Engineer: The target is an SH3 domain-containing protein from Rhodospirillales, or one domain of it: MQSWTQSYSPALSVRAGETVTLGAKDADWPEWIWCRNSEGLGGWLPASSLSSQTEGEAAKLLTDFDTIELTVKEGEELEGVEERGGWIWCRSHIGMEGWVPLDHVEPFDPS

The starting minibinder is: QRRRTATLRVRFARDAREARRTFARLREYLRENFGPLSEETLAFFQRARRNFPGRARLFLRLAQ

Here is the predicted structure of the unmutated complex.
Amino acid sequence: MQSWTQSYSPALSVRAGETVTLGAKDADWPEWIWCRNSEGLGGWLPASSLSSQTEGEAAKLLTDFDTIELTVKEGEELEGVEERGGWIWCRSHIGMEGWVPLDHVEPFDPS
Amino acid sequence: QRRRTATLRVRFARDAREARRTFARLREYLRENFGPLSEETLAFFQRARRNFPGRARLFLRLAQ
Repeated sequence: MQSWTQSYSPALSVRAGETVTLGAKDADWPEWIWCRNSEGLGGWLPASSLSSQTEGEAAKLLTDFDTIELTVKEGEELEGVEERGGWIWCRSHIGMEGWVPLDHVEPFDPS
Repeated sequence: QRRRTATLRVRFARDAREARRTFARLREYLRENFGPLSEETLAFFQRARRNFPGRARLFLRLAQ
């Protein structure tokens, strides 16, 4: 049985106008850049949400972003709330919320 | 009834061809439920159609 779990704990959360220090872009998915906040907490953020994309520089967030991921198992039904950057913010039946990769979900139409 | 949500089921695609077919259905499903998708998401769907499985590991890259 496959499952998805949170990659980093605690999850990085940032707000528009917040400054982060830039690391490297993902080699396969350069839309994502490794960033660290002022407390040293790291996470992958959308490059399009940053004022700069140069490794080693400080950059400002142009938008809010929360990297918390939802732990899910195959076959689980979720309520998808908002999609962003290849992920969808979901709520489970037990009330947990977080991002799930779009390639880990399919439509479920209970008509 | 006031919620703007889309019901989804967790499914780990077995290969990239299956994932591409799922993405086409999912894109339209999300558009129907949420309206226009963001530019980042549209670019993501187009890139995923190139059969690249690495997206499932995007947030896990540095953990390994």

Analyst: Every structure and binding effect here is inferred by computation, not observed.

Engineer: Round 1 makes R11Y, Y29R, A43R and R47E in the binder. On the target, R11 touches H104 and E106, Y29 meets P107 and F108, and R47 contacts W29 and E31. A43 has no steady partner. What happens?

Analyst: The variant is predicted to bind better and becomes the current lead. Y11 keeps the backbone bond to target H104 and adds packing on V105, while R29 pairs with target D109. These gains may outweigh the lost salt bridge to E31, though no substitution is isolated.

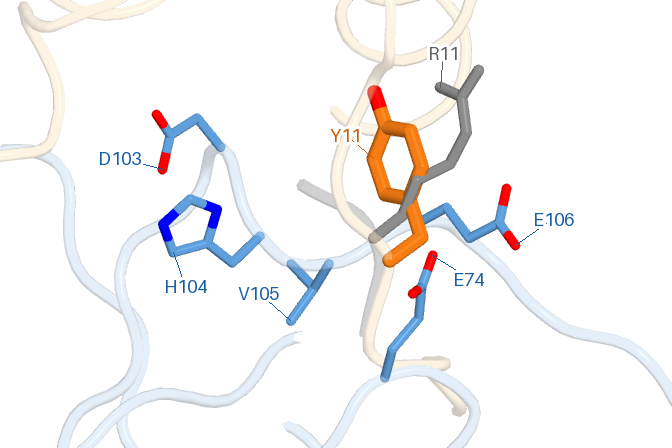
R11Y near target H104, V105 and E106, with the old side chain gray, the new orange and the target blue. Dashes in these pictures mark polar contacts in a single prediction; the description keeps to bonds found in a majority of the models.

Engineer: Round 2 tries L8I, L37S, R57H and L60F. Strand residue L8 packs on target I88 and V105, and L37 on E83. R57 and L60 only graze the target.

Analyst: Predicted binding is far worse, with no reliable pose. Branching near the backbone may fit poorly at position 8, but the other substitutions could be responsible.

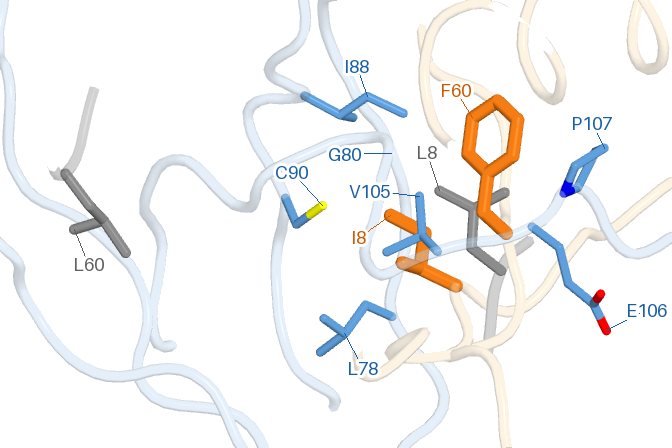
L8I and L60F, with target L78, I88 and V105.

Engineer: What about T5S, L8F and F12I in round 3? Besides L8's packing, T5 hydrogen-bonds to target E79, and F12 rests on E74 and H104.

Analyst: Predicted binding is about unchanged, so the lead stays. S5 keeps the hydrogen bond and F8 adds target G80 and E106, but I12 loses E74, and binder F34 loses E83 and I88. Gains and losses may cancel.

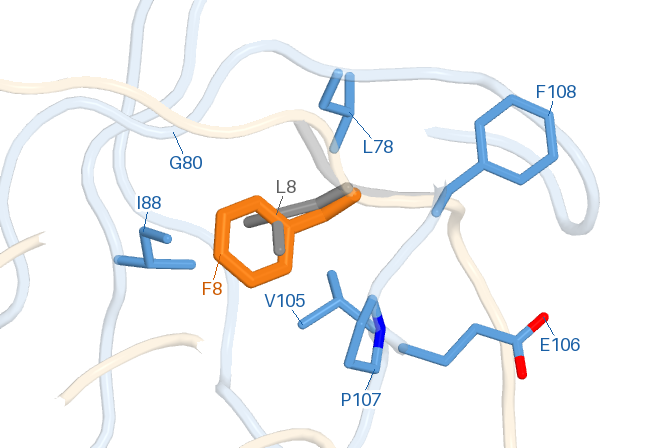
L8F among target G80, I88 and V105.

Engineer: Round 4 combines L8F with Y11R and A56F. Y11 packs on target V105 and E106, while A56 brushes W87, P101 and D103.

Analyst: This set is predicted to destabilize the complex, and the pose shifts. R11 forms a salt bridge with target E106 but loses V105, while binder R25 loses its own bridge to E106. The arginines may be competing.

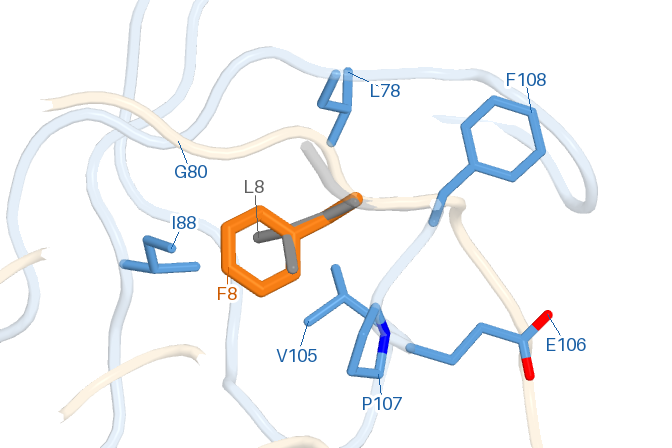
L8F near target L78, G80 and I88.

Engineer: Round 5 brings L37E, S38L, E47K and L62I. L37 packs on target E83, S38 grazes it, E47 grazes W29, and L62 has no steady contact.

Analyst: It is predicted to bind far worse, and its placement is uncertain. A glutamate beside target E83 could be repelled.

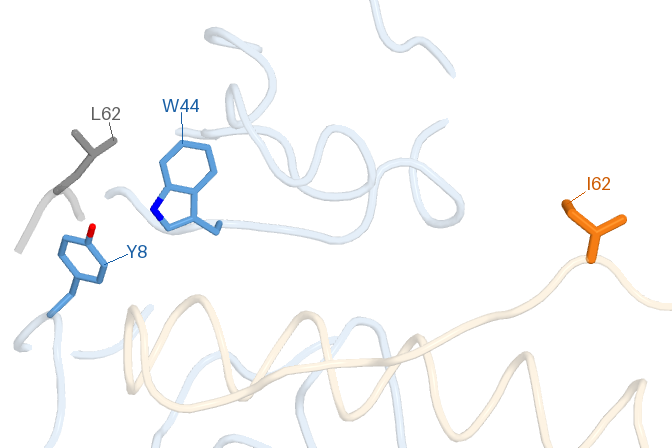
L62I laid onto the earlier pose, near target Y8 and W44.

Engineer: Round 6 takes only T5S and L8F, at the contacts with target E79, I88 and V105.

Analyst: The pair is predicted to bind worse. F8 again reaches target G80 and E106 while binder F34 loses E83 and I88, suggesting crowded rings. Round 3 differs only by F12I, which therefore appears helpful in this background.

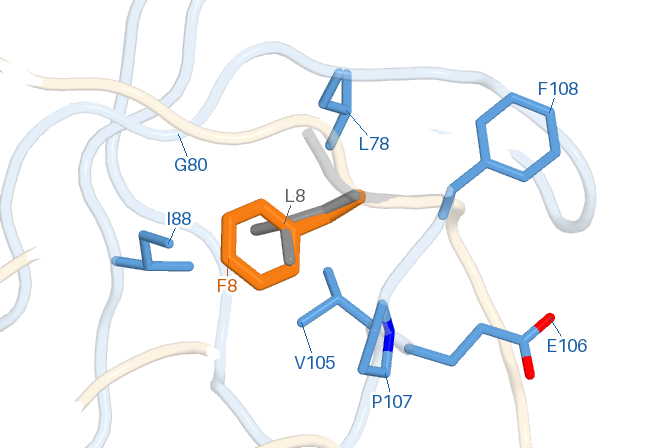
L8F beside target G80, I88 and E106.

Engineer: Round 7 is R14N, L58T and L60E. L58 packs on target W29, L60 skims E69, and R14 has no steady partner.

Analyst: The complex is predicted to be about as stable, and the lead stands. None of the new residues holds a contact, so these loop positions probably contribute little here.

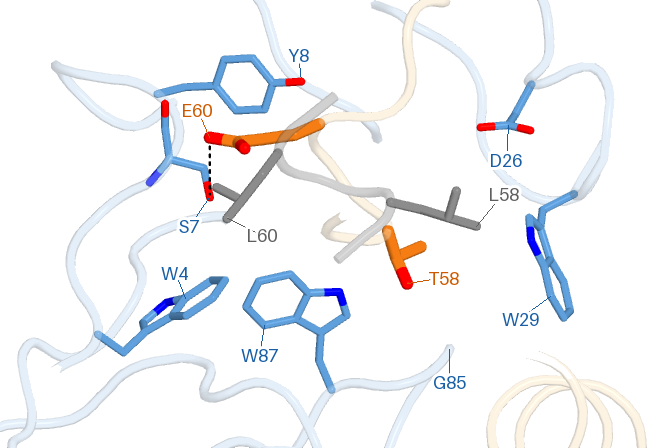
L58T and L60E, with target W4, W29 and W87.

Engineer: Round 8 makes L26Y, R43I and F44Y in the helices. L26 packs on target L102, V105 and P107, and F44 on G86, L102 and D103. R43 lacks a steady contact.

Analyst: They are predicted to destabilize the complex greatly, leaving no dependable pose. The largely nonpolar patch around target L102 may not accommodate tyrosine hydroxyls.

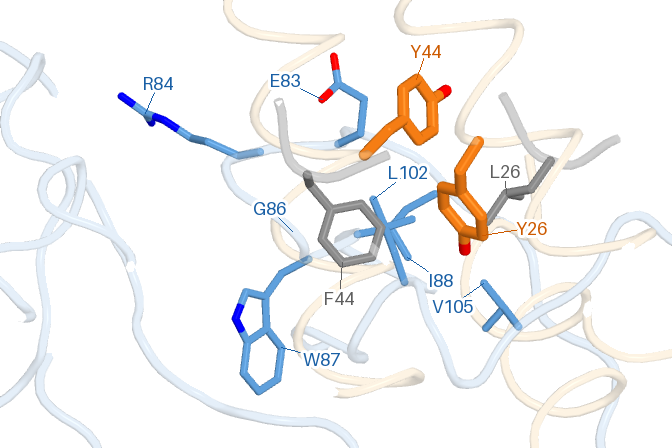
L26Y and F44Y laid onto the earlier pose, near target I88, L102 and V105.

Engineer: In round 9, V10M joins L26K, R29Q and R43E. V10 packs on target V72 through E74, E76 and L78. L26 covers L102, R29 pairs with D109, and R43 is free.

Analyst: Far worse binding is predicted, without a trustworthy pose. Lysine would put a charge on that nonpolar patch, and methionine may overfill V10's site.

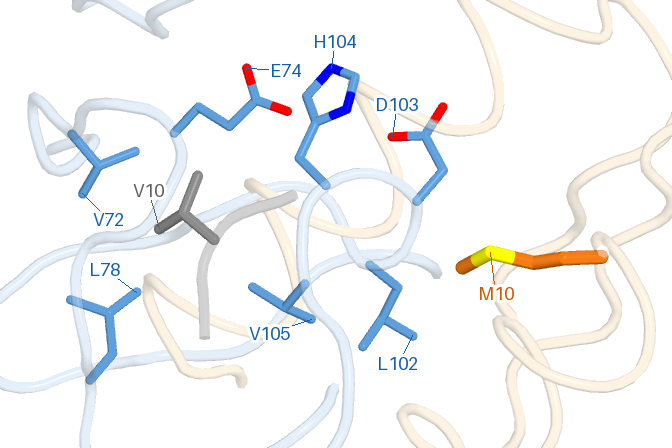
V10M laid onto the earlier pose, near target V72, E74 and L78.

Engineer: How do T41H, A56K and Q64V fare in round 10? T41 hydrogen-bonds to target E83, A56 brushes D103, and Q64 holds nothing steadily.

Analyst: The design is predicted to bind far worse, with no clear docking. Histidine may be too bulky to reproduce threonine's bond.

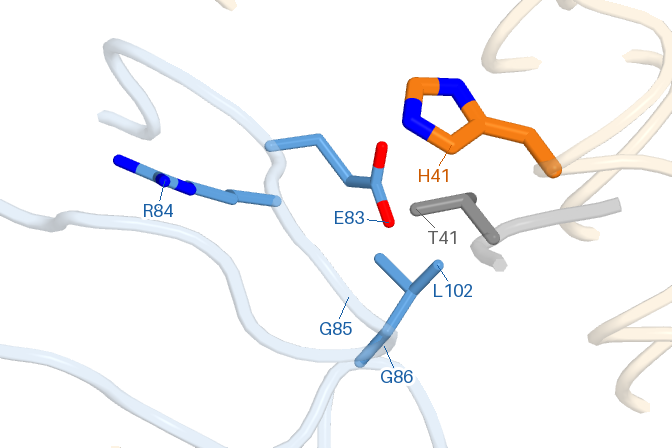
T41H near target E83, G85 and G86.

Engineer: Round 11 tries L8V, F34M and R43Y. L8 and F34 both pack on target I88, F34 also on V81 and E83, and R43 is unpartnered.

Analyst: A large destabilization is predicted, and the pose is unresolved. Valine and methionine together may leave target I88 poorly covered.

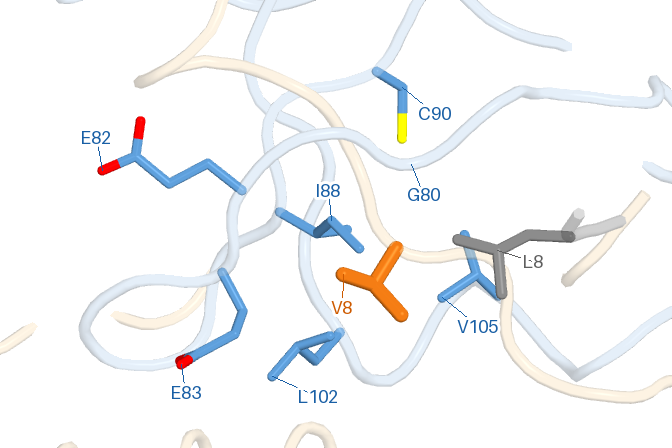
L8V laid onto the earlier pose, near target I88 and V105.

Engineer: Round 12 has V10P, Y11S, L58K and A63L. V10's backbone bonds to target G75 and E76, and Y11's to H104. L58 touches W29, and A63 is free.

Analyst: This is predicted to bind far worse and has no credible pose. Proline lacks the backbone NH used in strand pairing, a plausible cause.

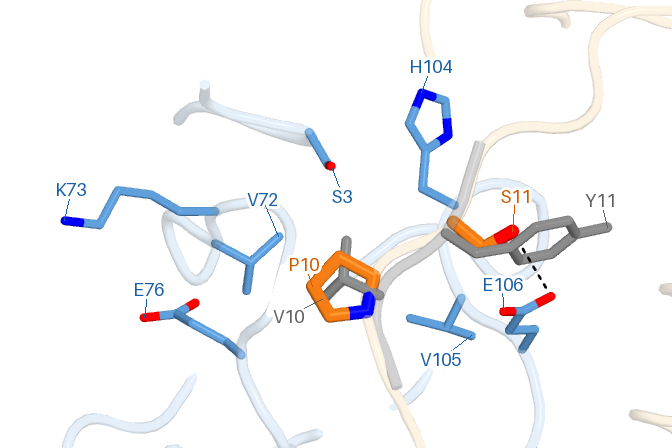
V10P and Y11S near target E76, H104 and V105.

Engineer: Round 13 revisits the contacts with target L78, V105 and W29 through V10I, Y11R and L58I.

Analyst: Predicted binding is far worse, with no settled placement. Every replacement of V10 accompanies a large loss, suggesting a tight fit, though none is tested alone.

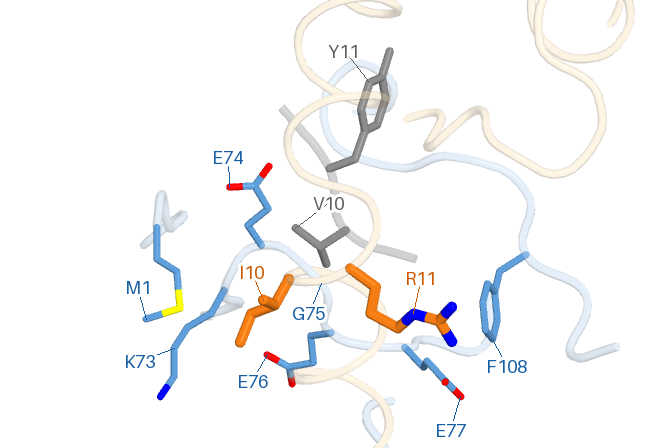
V10I and Y11R laid onto the earlier pose, near target E74, G75 and E76.

Engineer: Round 14 is L8W, F12Y and R43D. L8 lies on target I88 and V105, F12 on E74 and H104, and R43 on nothing steadily.

Analyst: These are predicted to destabilize the complex severely, and no reliable pose emerges. Tryptophan may exceed the room at position 8.

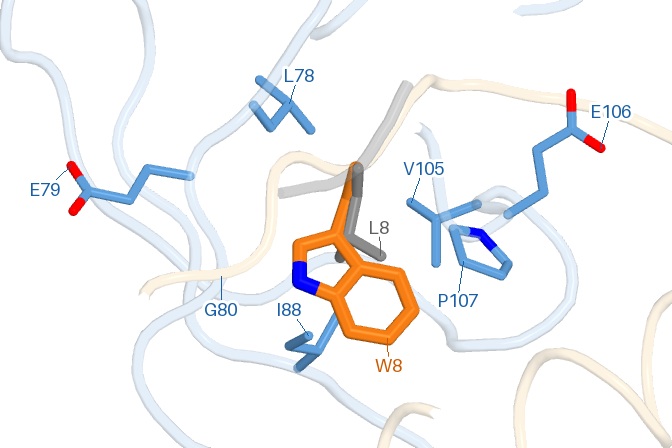
L8W among target L78, I88 and V105.

Engineer: Round 15 pairs R25P with L62F. R25 forms a salt bridge with target E106 and packs on P107, while L62 is unengaged.

Analyst: The variant is predicted to bind worse. P25 only grazes target P107, and F62 finds no partner. Losing the bridge and straining the helix with proline are likely costs.

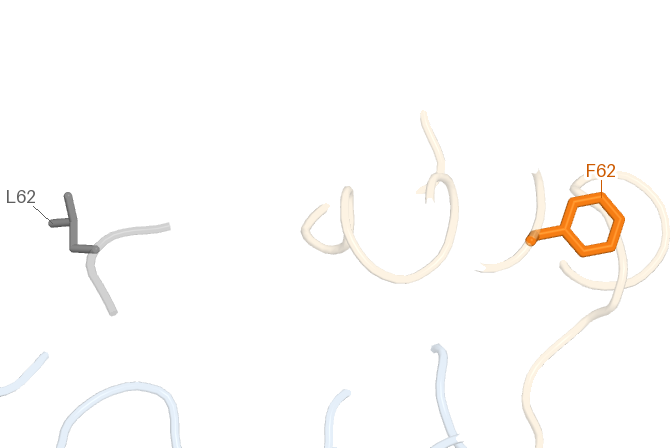
L62F with the old binder laid onto the new pose and no target residue close enough to draw.

Engineer: Round 16 combines L8F, F12I and A13P. L8 touches target I88 and V105, F12 touches E74 and H104, and loop residue A13 has no steady contact.

Analyst: This combination is predicted to stabilize the complex and becomes the current lead. F8 adds target G80 and E106, I12 keeps H104, and P13 skims D103. Round 3 has T5S in place of A13P, so proline may help by stiffening the loop, or keeping threonine may matter.

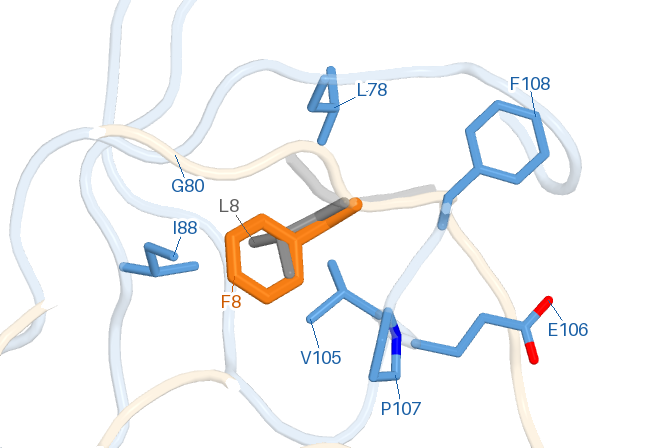
L8F against target G80, I88, V105 and E106.

Engineer: Round 17 makes T5S and R20D. T5 now bonds to target E79 and packs on V81, while R20 has no steady contact.

Analyst: It is predicted to bind better, and both substitutions carry forward. S5 keeps the same partners and D20 has none. Binder A56 gains a backbone bond to target D103, but the substituted residues' contacts don't explain the improvement.

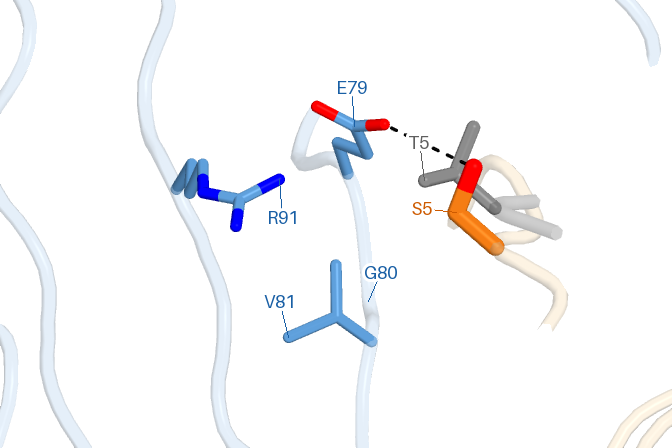
T5S beside target E79 and V81.

Engineer: Round 18 tries T7M, A19M and R55E. Strand residue T7 packs on target F108 and P110, R55 on H104, and A19 is free.

Analyst: Better binding is predicted, making this the current lead. M7 keeps its backbone bond to target F108 and extends its packing to L78 and E79, while M19 and E55 hold no contacts. Methionine's longer nonpolar reach may contribute, though it isn't isolated.

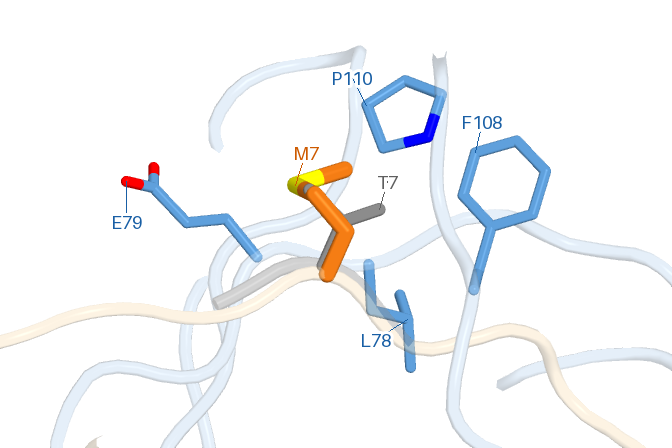
T7M near target L78, E79, F108 and P110.

Engineer: Round 19 is F23Y, R43N and R61T. F23 packs on target D103, R43 now touches W29 and pairs with E31, and R61 meets target W4 and T5.

Analyst: The set is predicted to destabilize the complex. Y23 keeps its contact, but N43 and T61 lose theirs, probably being too short, and asparagine cannot replace the salt bridge.

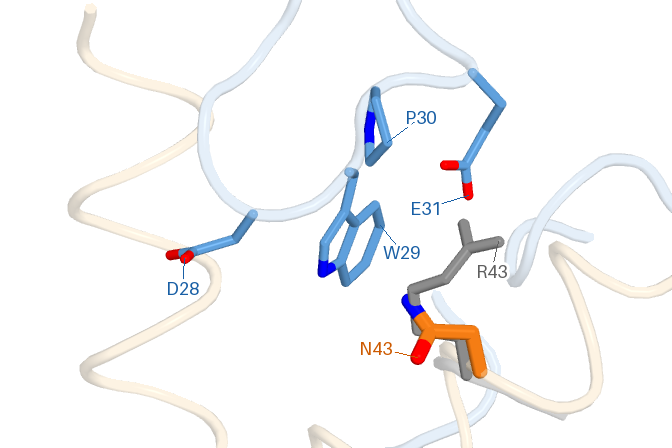
R43N near target W29 and E31.

Engineer: Which design is best overall?

Analyst: The round 18 design, carrying the substitutions from rounds 1, 16, 17 and 18, is predicted to bind far better than the start, with a confidently modelled interface: QRRRSAMFRVYIPRDAREMDRTFARLRERLRENFGPLSEETLRFFQEARRNFPGEARLFLRLAQ

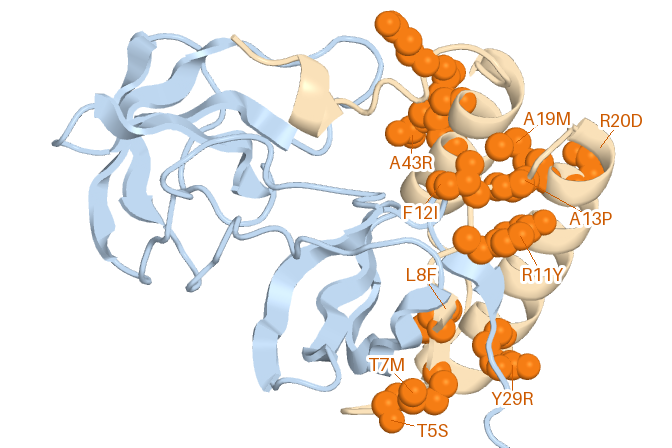
The final complex, with the target pale blue, the binder pale orange and changed side chains as orange spheres.

Engineer: What does this target want from a binder?

Analyst: The predictions favor a strand, binder positions 6 to 10, whose backbone pairs with target G75 to G80 on one side and E106 and F108 on the other. They favor methionine at 7, leucine or, in the right company, phenylalanine at 8, valine at 10 and tyrosine at 11. Nonpolar binder L26, F34 and F44 cover the target's I88 and L102 patch, T41 bonds to E83, and binder arginines 25 and 43 meet target E106 and E31.

They disfavor proline at 10 or 25, polar groups at 26 or 44, and isoleucine, valine or tryptophan at 8. Each of these comes with other substitutions, so the individual preferences remain inferences.